Scientist: The surface this nanobody covers is a patch of helices and adjoining loops, part hydrophobic and part basic, on the phosphocarrier protein HPr from Lacrimispora saccharolytica.

The target sequence is: MKAFDYTVREQSGIHARPAVKLAMESQKYNSRIILFLDEKTADASDVMAIMGLNIKFDDIIRVEITGTDEDTAYEGLRDFLFNRLPY

The starting binder is: QVKLQESGGGLVQPGGSLRLSCASSVPLSGFYEVGWYRQAPGKQRELVAGIIFYRYPDYADSVKGRFTISRDDAKNTVFLQMNSLTTEDTAVYYCNAFSVPGSKMEDYWGQGTQVTVSS

The predicted pose of the binder on its target:
Amino acid sequence: MKAFDYTVREQSGIHARPAVKLAMESQKYNSRIILFLDEKTADASDVMAIMGLNIKFDDIIRVEITGTDEDTAYEGLRDFLFNRLPY
Amino acid sequence: QVKLQESGGGLVQPGGSLRLSCASSVPLSGFYEVGWYRQAPGKQRELVAGIIFYRYPDYADSVKGRFTISRDDAKNTVFLQMNSLTTEDTAVYYCNAFSVPGSKMEDYWGQGTQVTVSS
Repeated sequence: MKAFDYTVREQSGIHARPAVKLAMESQKYNSRIILFLDEKTADASDVMAIMGLNIKFDDIIRVEITGTDEDTAYEGLRDFLFNRLPY
Repeated sequence: QVKLQESGGGLVQPGGSLRLSCASSVPLSGFYEVGWYRQAPGKQRELVAGIIFYRYPDYADSVKGRFTISRDDAKNTVFLQMNSLTTEDTAVYYCNAFSVPGSKMEDYWGQGTQVTVSS
């Protein structure tokens, strides 16, 4: 398992548009990717599950990655969230 | 090739109203989200209001109760009714739509329309 935290910098949070982008990025990997916000979790490949977390600006989400390609998924998701997920 | 054309921006006094229109060259039902974003100088572009999965309106907290998103499917047009405007609503307003045909995200933006709230 690989894991990291992300502090949401998107002013509108992780609403529909960024949720779709995150789900599409997550679907590139064979690993299972789970998002945690407080006591809630979501499969990061499922747009509706992500939106159900109601992720807002300044929330801290934990990303947990488990699978045969978890090292590649870890690097890819960190790069995506920190560098490429706009508003 | 999808094209989005905004109209209805302008100068308005605080407490006033404006109605923005965004005409789409294709039916709106094909989009995951159709809606409005805005960007004030020096700020990130932010969601104002959207219709998600052609059904569920979503609003930024700052505009709830004042703004209403609606659509006219026969005209392929989405509207933003903006009431009780304040100077903090001053921004360029962009129409956005996106779809995911065949696992490929297609993301479309209008050119933007200026809304200025000033006495």

Colleague: Every structure and outcome here is a computed prediction, with nothing measured. Numbering runs sequentially along each chain, without an antibody scheme. Substitutions are always in the binder, and each variant builds on the template, the best design so far.

Scientist: What comes of I52->T in CDR2 with K104->E in CDR3?

Colleague: The variant is superior by the score and becomes the template. Threonine keeps isoleucine's contact with target M51 but gives up A16, while position 104 loses its faint touch on target M24. Binder Y32 gains target M48 and M51, binder E33 reaches target A16, and some framework contacts disappear. The gain may reflect this redistribution, though neither substitution is isolated.

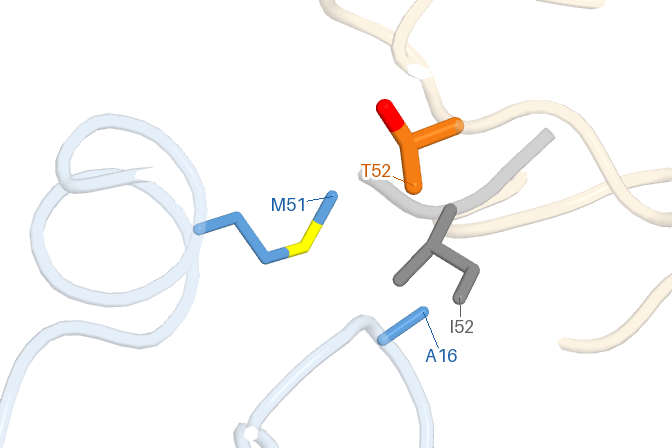
I52->T beside target A16 and M51, with the old binder laid onto the new pose, the old side chain gray, the new orange and target residues blue. Throughout, dashed lines are the polar contacts of just the one model drawn; a bond that most other predictions lack is treated as absent in the text.

Scientist: And E33->D, Y56->F and D107->A?

Colleague: Far inferior by the score, with no reliable placement of the binder. In the template, E33 in CDR1 meets target A16, Y56 in CDR2 meets target G52 and N54, and D107 in CDR3 forms a salt bridge with target R17. Alanine cannot keep that charge pair, which is one plausible cause.

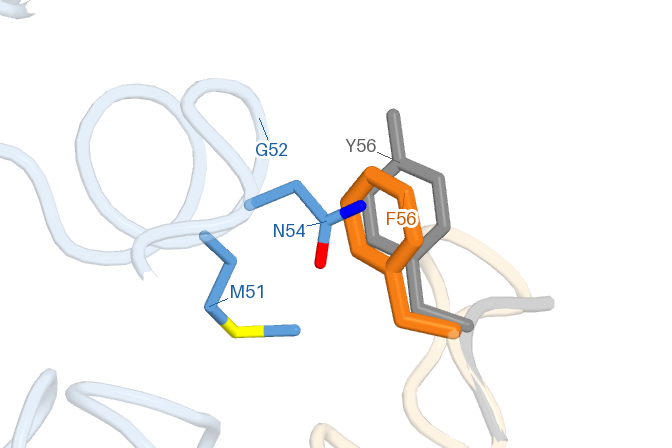
Y56->F laid onto the template's pose, near target M51, G52 and N54.

Scientist: How about Y32->R, Y54->N, Y56->K and D58->Y?

Colleague: By the score this is far inferior, and its docking is uncertain. The template's three tyrosines cover target residues including V20, V47, M48, M51 and G52, while binder D58 hydrogen-bonds to target S12. Charged and polar replacements probably suit that largely nonpolar patch poorly.

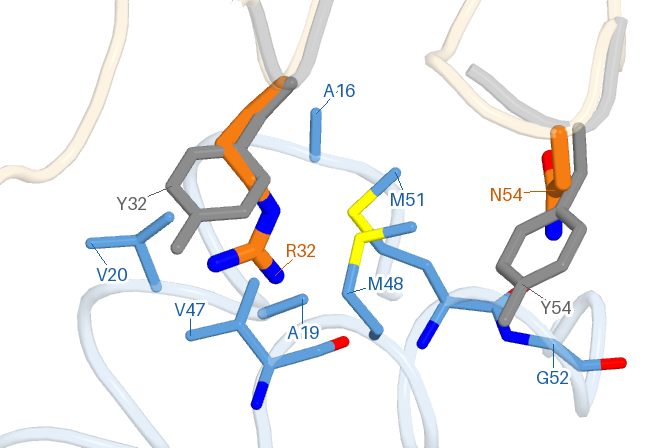
Y32->R and Y54->N laid onto the template's pose, with target A16, A19, V20, V47, M48, M51 and G52.

Scientist: What do P57->I, D58->T and F98->W do?

Colleague: They give a variant superior by the score, and all carry forward. In CDR3, tryptophan keeps phenylalanine's contacts with target A16 and R17 and adds V20, so its larger ring may cover the helix better. Position 58 trades its hydrogen bond with target S12 for packing against H15, and position 57 has no lasting contact either way. Binder Y32 loses target V47, M48 and M51, so the gain comes despite some lost packing.

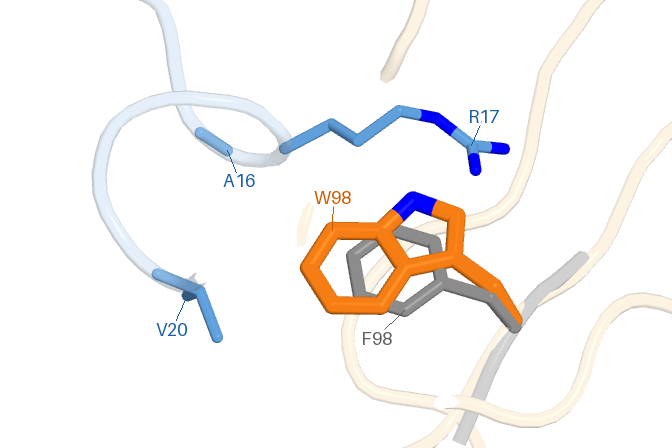
F98->W with target A16, R17 and V20, the old binder laid onto the new pose.

Scientist: Then Y56->F with N96->F?

Colleague: That pair is inferior by the score. Either ring at 56 rests on target M51. In CDR3, phenylalanine replaces asparagine's hydrogen bond to target R17 with packing, and binder Y37 also loses its hydrogen bond to that arginine. Taking polar partners from a charged group may be the cost.

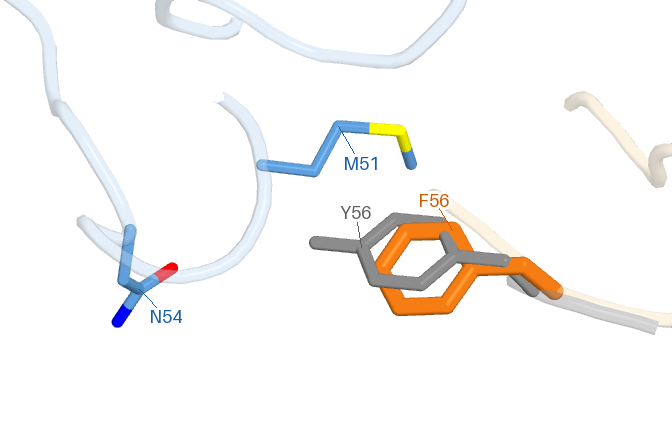
Y56->F beside target M51 and N54.

Scientist: Where does Y32->I with D107->N land?

Colleague: Far inferior by the score, without a dependable model of the complex. The template's Y32 lies against target V20, and its D107 pairs with target R17. Asparagine has roughly aspartate's shape but no charge, which suggests the salt bridge matters, although the change at 32 could contribute.

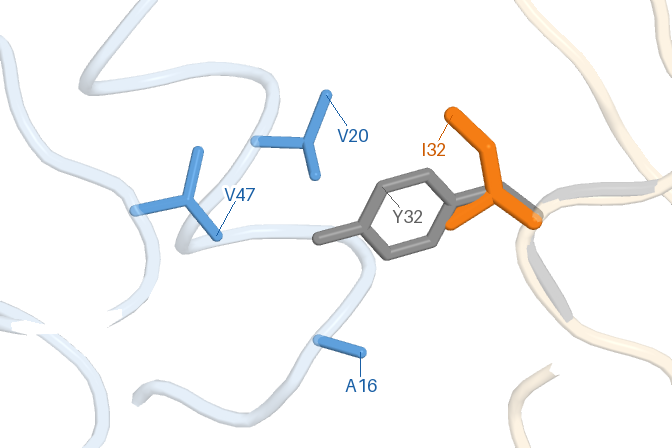
Y32->I laid onto the template's pose, near target A16, V20 and V47.

Scientist: What about Y54->T, M105->I and E106->I?

Colleague: The variant is about level by the score, so the template stays. Threonine only grazes target M48, where tyrosine sits firmly. In CDR3, isoleucine at 105 keeps target K21 but loses R17, and position 106 has no stable contact before or after. Either those losses are cheap or the substitutions offset each other.

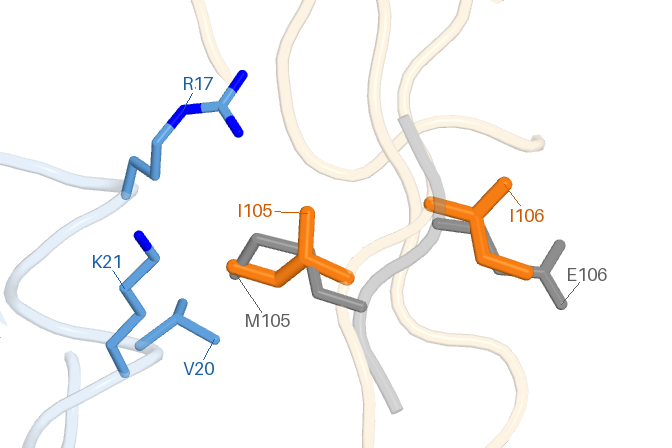
M105->I and E106->I with target R17, V20 and K21.

Scientist: And E33->K together with D107->T?

Colleague: The score puts it far inferior, and no trustworthy pose emerges. Threonine removes the charge that pairs with target R17. Lysine puts a positive charge where glutamate brushes target A16 and R17, so the arginine may face repulsion as well as losing its partner.

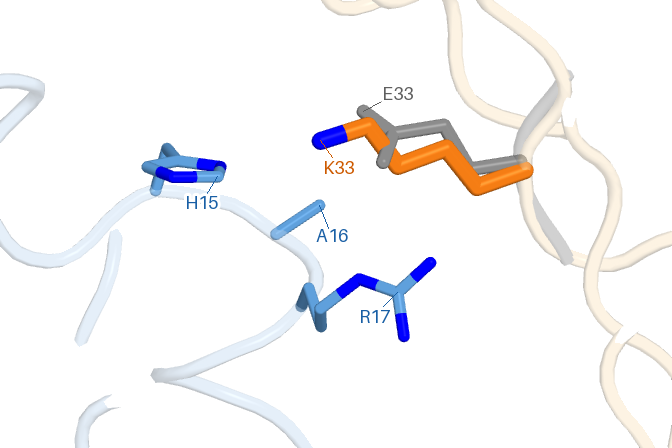
E33->K laid onto the template's pose, beside target H15, A16 and R17.

Scientist: How do T58->Q and W98->Y fare?

Colleague: They are far inferior by the score. Glutamine keeps the contact with target H15 and adds a hydrogen bond to the backbone of A16. Tyrosine holds target R17 and V20 but loses A16. The smaller ring may fit less well, though these modest contact changes hardly explain so large a drop.

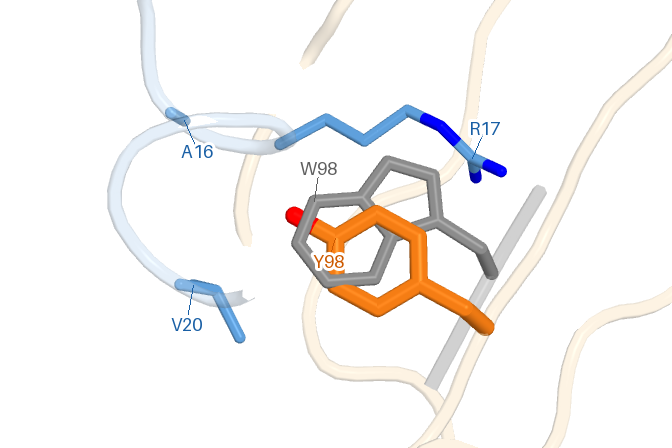
W98->Y against target A16, R17 and V20.

Scientist: Suppose the variant has Y32->F, Y56->F, T58->I and W98->Y?

Colleague: It too is far inferior by the score. Binder F32 adds target V47, binder F56 adds target H15, and position 58 still touches that histidine. Tyrosine at 98 lies on target R17 and hydrogen-bonds to its backbone, but loses A16 and V20. Both variants with W98->Y fall sharply, which implicates it without isolating it.

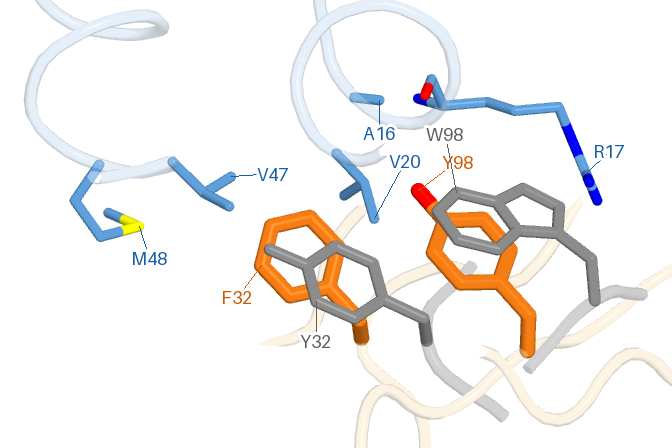
W98->Y and Y32->F with target A16, R17, V20, V47 and M48.

Scientist: What happens with Y54->F, Y56->W, T58->S and M105->V?

Colleague: The result is inferior by the score. Phenylalanine retains target M48, tryptophan spreads from target M51 to M48 and G52, and binder D61 gains a salt bridge with target K56. However, serine only skims target H15 and M51, and valine keeps target K21 while losing R17. Looser packing by the smaller side chains may outweigh the additions.

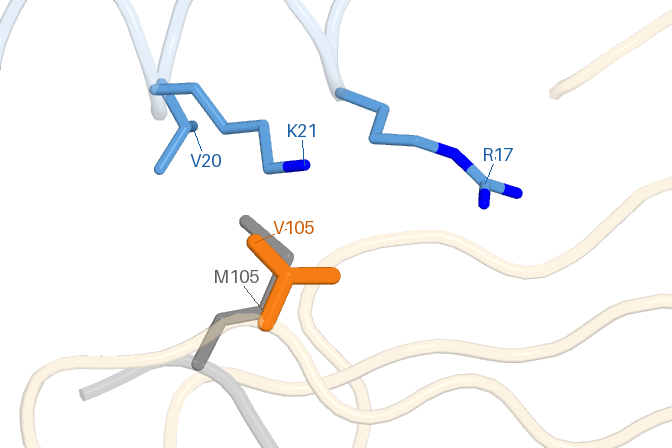
M105->V near target R17, V20 and K21.

Scientist: And R55->N, Y56->W, P101->V and M105->I?

Colleague: This variant is superior by the score and takes over as the template. Tryptophan at 56 touches target M48 as well as M51, and a broad ring plausibly suits those flexible, nonpolar methionines. Isoleucine keeps target K21 but loses R17, as does the hydrogen bond from binder Y37. Positions 55 and 101 make no persistent contact before or after, yet could influence loop shape, so the credit belongs to the set.

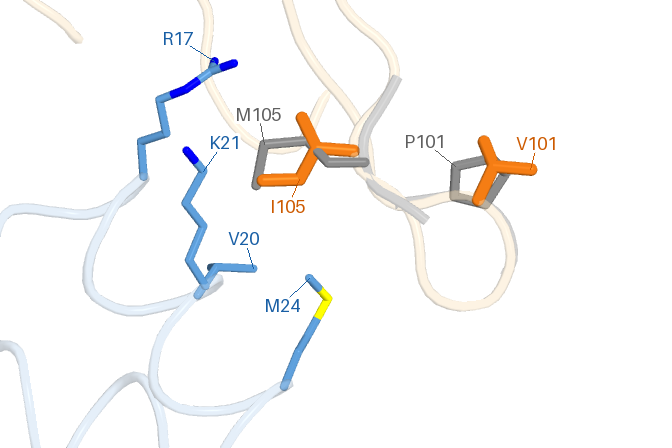
M105->I and P101->V with target R17, V20, K21 and M24.

Scientist: What follows from E33->M and Y54->L?

Colleague: A far inferior variant by the score, whose placement is unresolved. In the template, E33 lightly touches target A16 and R17, and Y54 rests on target M48. Losing a negative charge near the arginine might matter, but the contacts do not settle it.

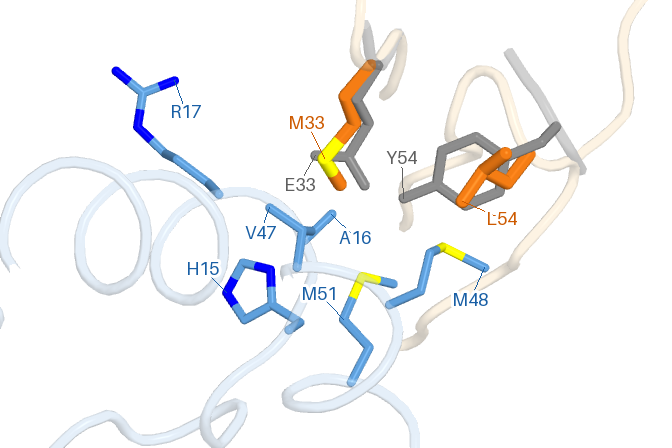
Y54->L and E33->M laid onto the template's pose, with target H15, A16, R17, V47, M48 and M51.

Scientist: How about E33->K, Y54->I and N96->K?

Colleague: By the score, far inferior, again with no convincing pose. Binder E33 and N96 both sit at the edge of target R17, so lysines there could crowd positive charges together. The aromatic ring against target M48 goes too.

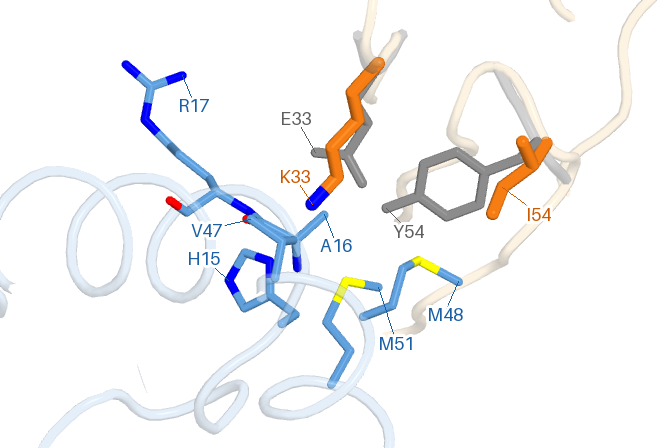
Y54->I and E33->K laid onto the template's pose, with target H15, A16, R17, V47, M48 and M51.

Scientist: And Y32->I with Y54->S?

Colleague: That combination is inferior by the score. The tyrosines lie against target V20 and M48 respectively, and their smaller replacements scarcely reach them, probably thinning the hydrophobic packing. A pose survives Y32->I here, hinting that D107->N is the greater problem in the earlier pairing, although the templates differ.

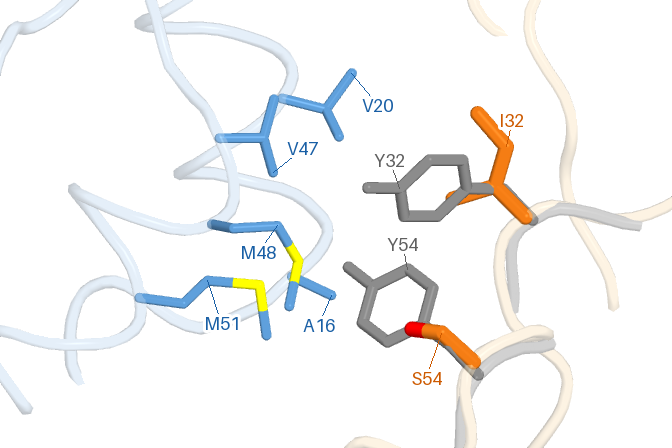
Y54->S and Y32->I beside target A16, V20, V47, M48 and M51.

Scientist: What of Y32->R, Y54->P, T58->V and I105->F?

Colleague: Far inferior by the score. Positions 32, 54 and 58 let go of target V20, M48 and H15 respectively, and the binder shifts, with its framework Q44 hydrogen-bonding to the target backbone at R9 and Q11. Phenylalanine at 105 extends from target K21 to V20 and M24, apparently too little to compensate.

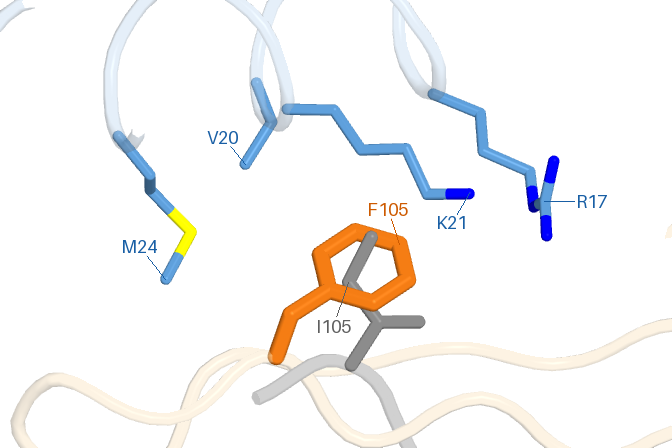
I105->F with target R17, V20, K21 and M24.

Scientist: How does the variant with Y54->I, S103->D and D107->Q compare?

Colleague: It ranks far inferior by the score and cannot be placed with confidence. The template's Y54 meets target M48, and its S103 just brushes target M24. Neutral glutamine cannot preserve the salt bridge to target R17, and an acid at 103 seems to be no substitute.

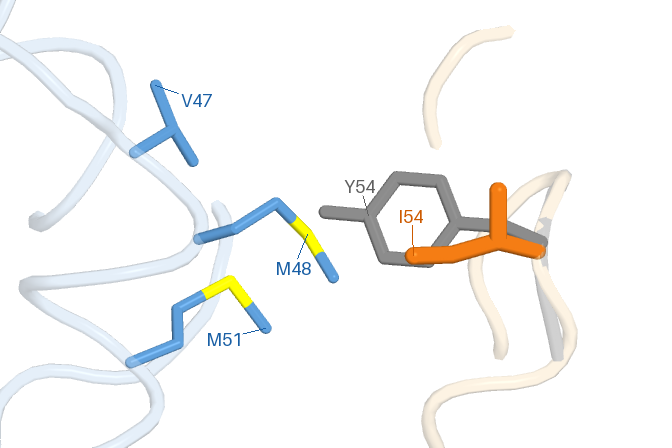
Y54->I laid onto the template's pose, near target V47, M48 and M51.

Scientist: And Y54->K, V100->Q and D107->E?

Colleague: Also far inferior by the score, with the binding geometry in doubt. Glutamate keeps the charge facing target R17 but is longer, so reach may matter too. That is tentative, since lysine brings a charge beside target M48, and glutamine replaces a valine that grazes target V20 and M24.

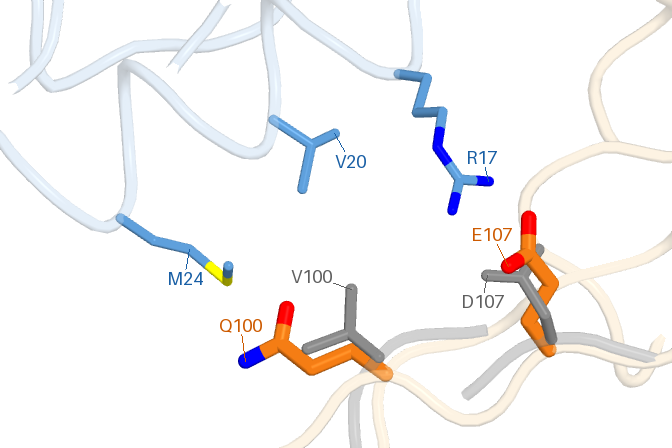
D107->E and V100->Q laid onto the template's pose, with target R17, V20 and M24.

Scientist: What do Y32->E, T52->I, Y54->I and I105->F give?

Colleague: The score marks them far inferior. Isoleucine at 52 settles against target A16 and M51, where threonine only brushes A16, and phenylalanine adds target R17, V20 and M24 to K21. But positions 32 and 54 lose target V20 and M48, and binder T58 loses target H15. The new packing seems unable to replace the old.

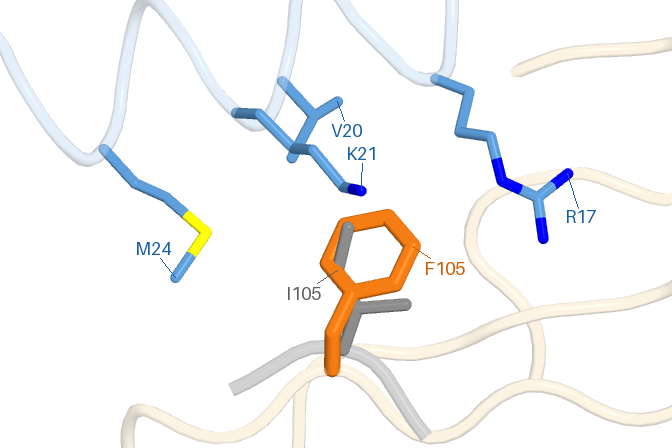
I105->F beside target R17, V20, K21 and M24.

Scientist: Which design is best overall?

Colleague: The template carrying I52->T, R55->N, Y56->W, P57->I, D58->T, F98->W, P101->V, K104->E and M105->I. It is far superior to the start by the score, and its predicted interface is moderately confident.

Its sequence is: QVKLQESGGGLVQPGGSLRLSCASSVPLSGFYEVGWYRQAPGKQRELVAGITFYNWITYADSVKGRFTISRDDAKNTVFLQMNSLTTEDTAVYYCNAWSVVGSEIEDYWGQGTQVTVSS

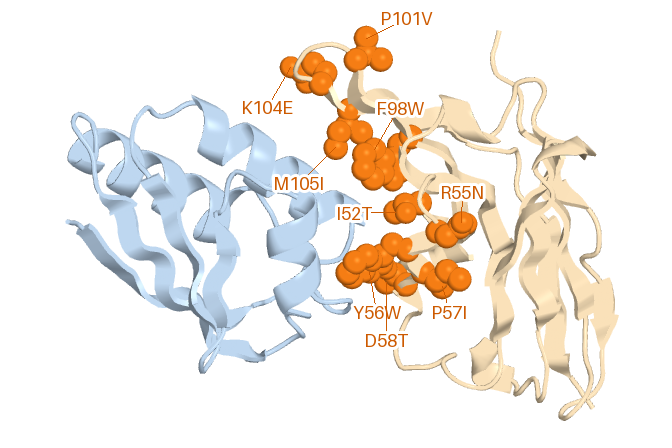
The whole final complex, with the target pale blue, the binder pale orange and side chains that differ from the start as orange spheres.

Scientist: So what does this target want from a binder?

Colleague: The predictions favor an aspartate at binder position 107 to pair with target R17, and a tryptophan at 98 across target A16, R17 and V20. They favor aromatic cover for the hydrophobic patch, with binder Y32 on target V20, binder Y54 on target M48, and binder W56 on target M48 and M51, although threonine at 54 is tolerated in one combination. Binder T58 and framework L47 cover target H15, and binder I105 lies along target K21.

Because the substitutions come in groups, these preferences are inferences. The predictions argue against replacing binder D107 or E33, since every such variant lacks a reliable pose. They also disfavor lysines near target R17, tyrosine at binder position 98, charges at 32 or 54, and giving up both of those rings for extra bulk elsewhere.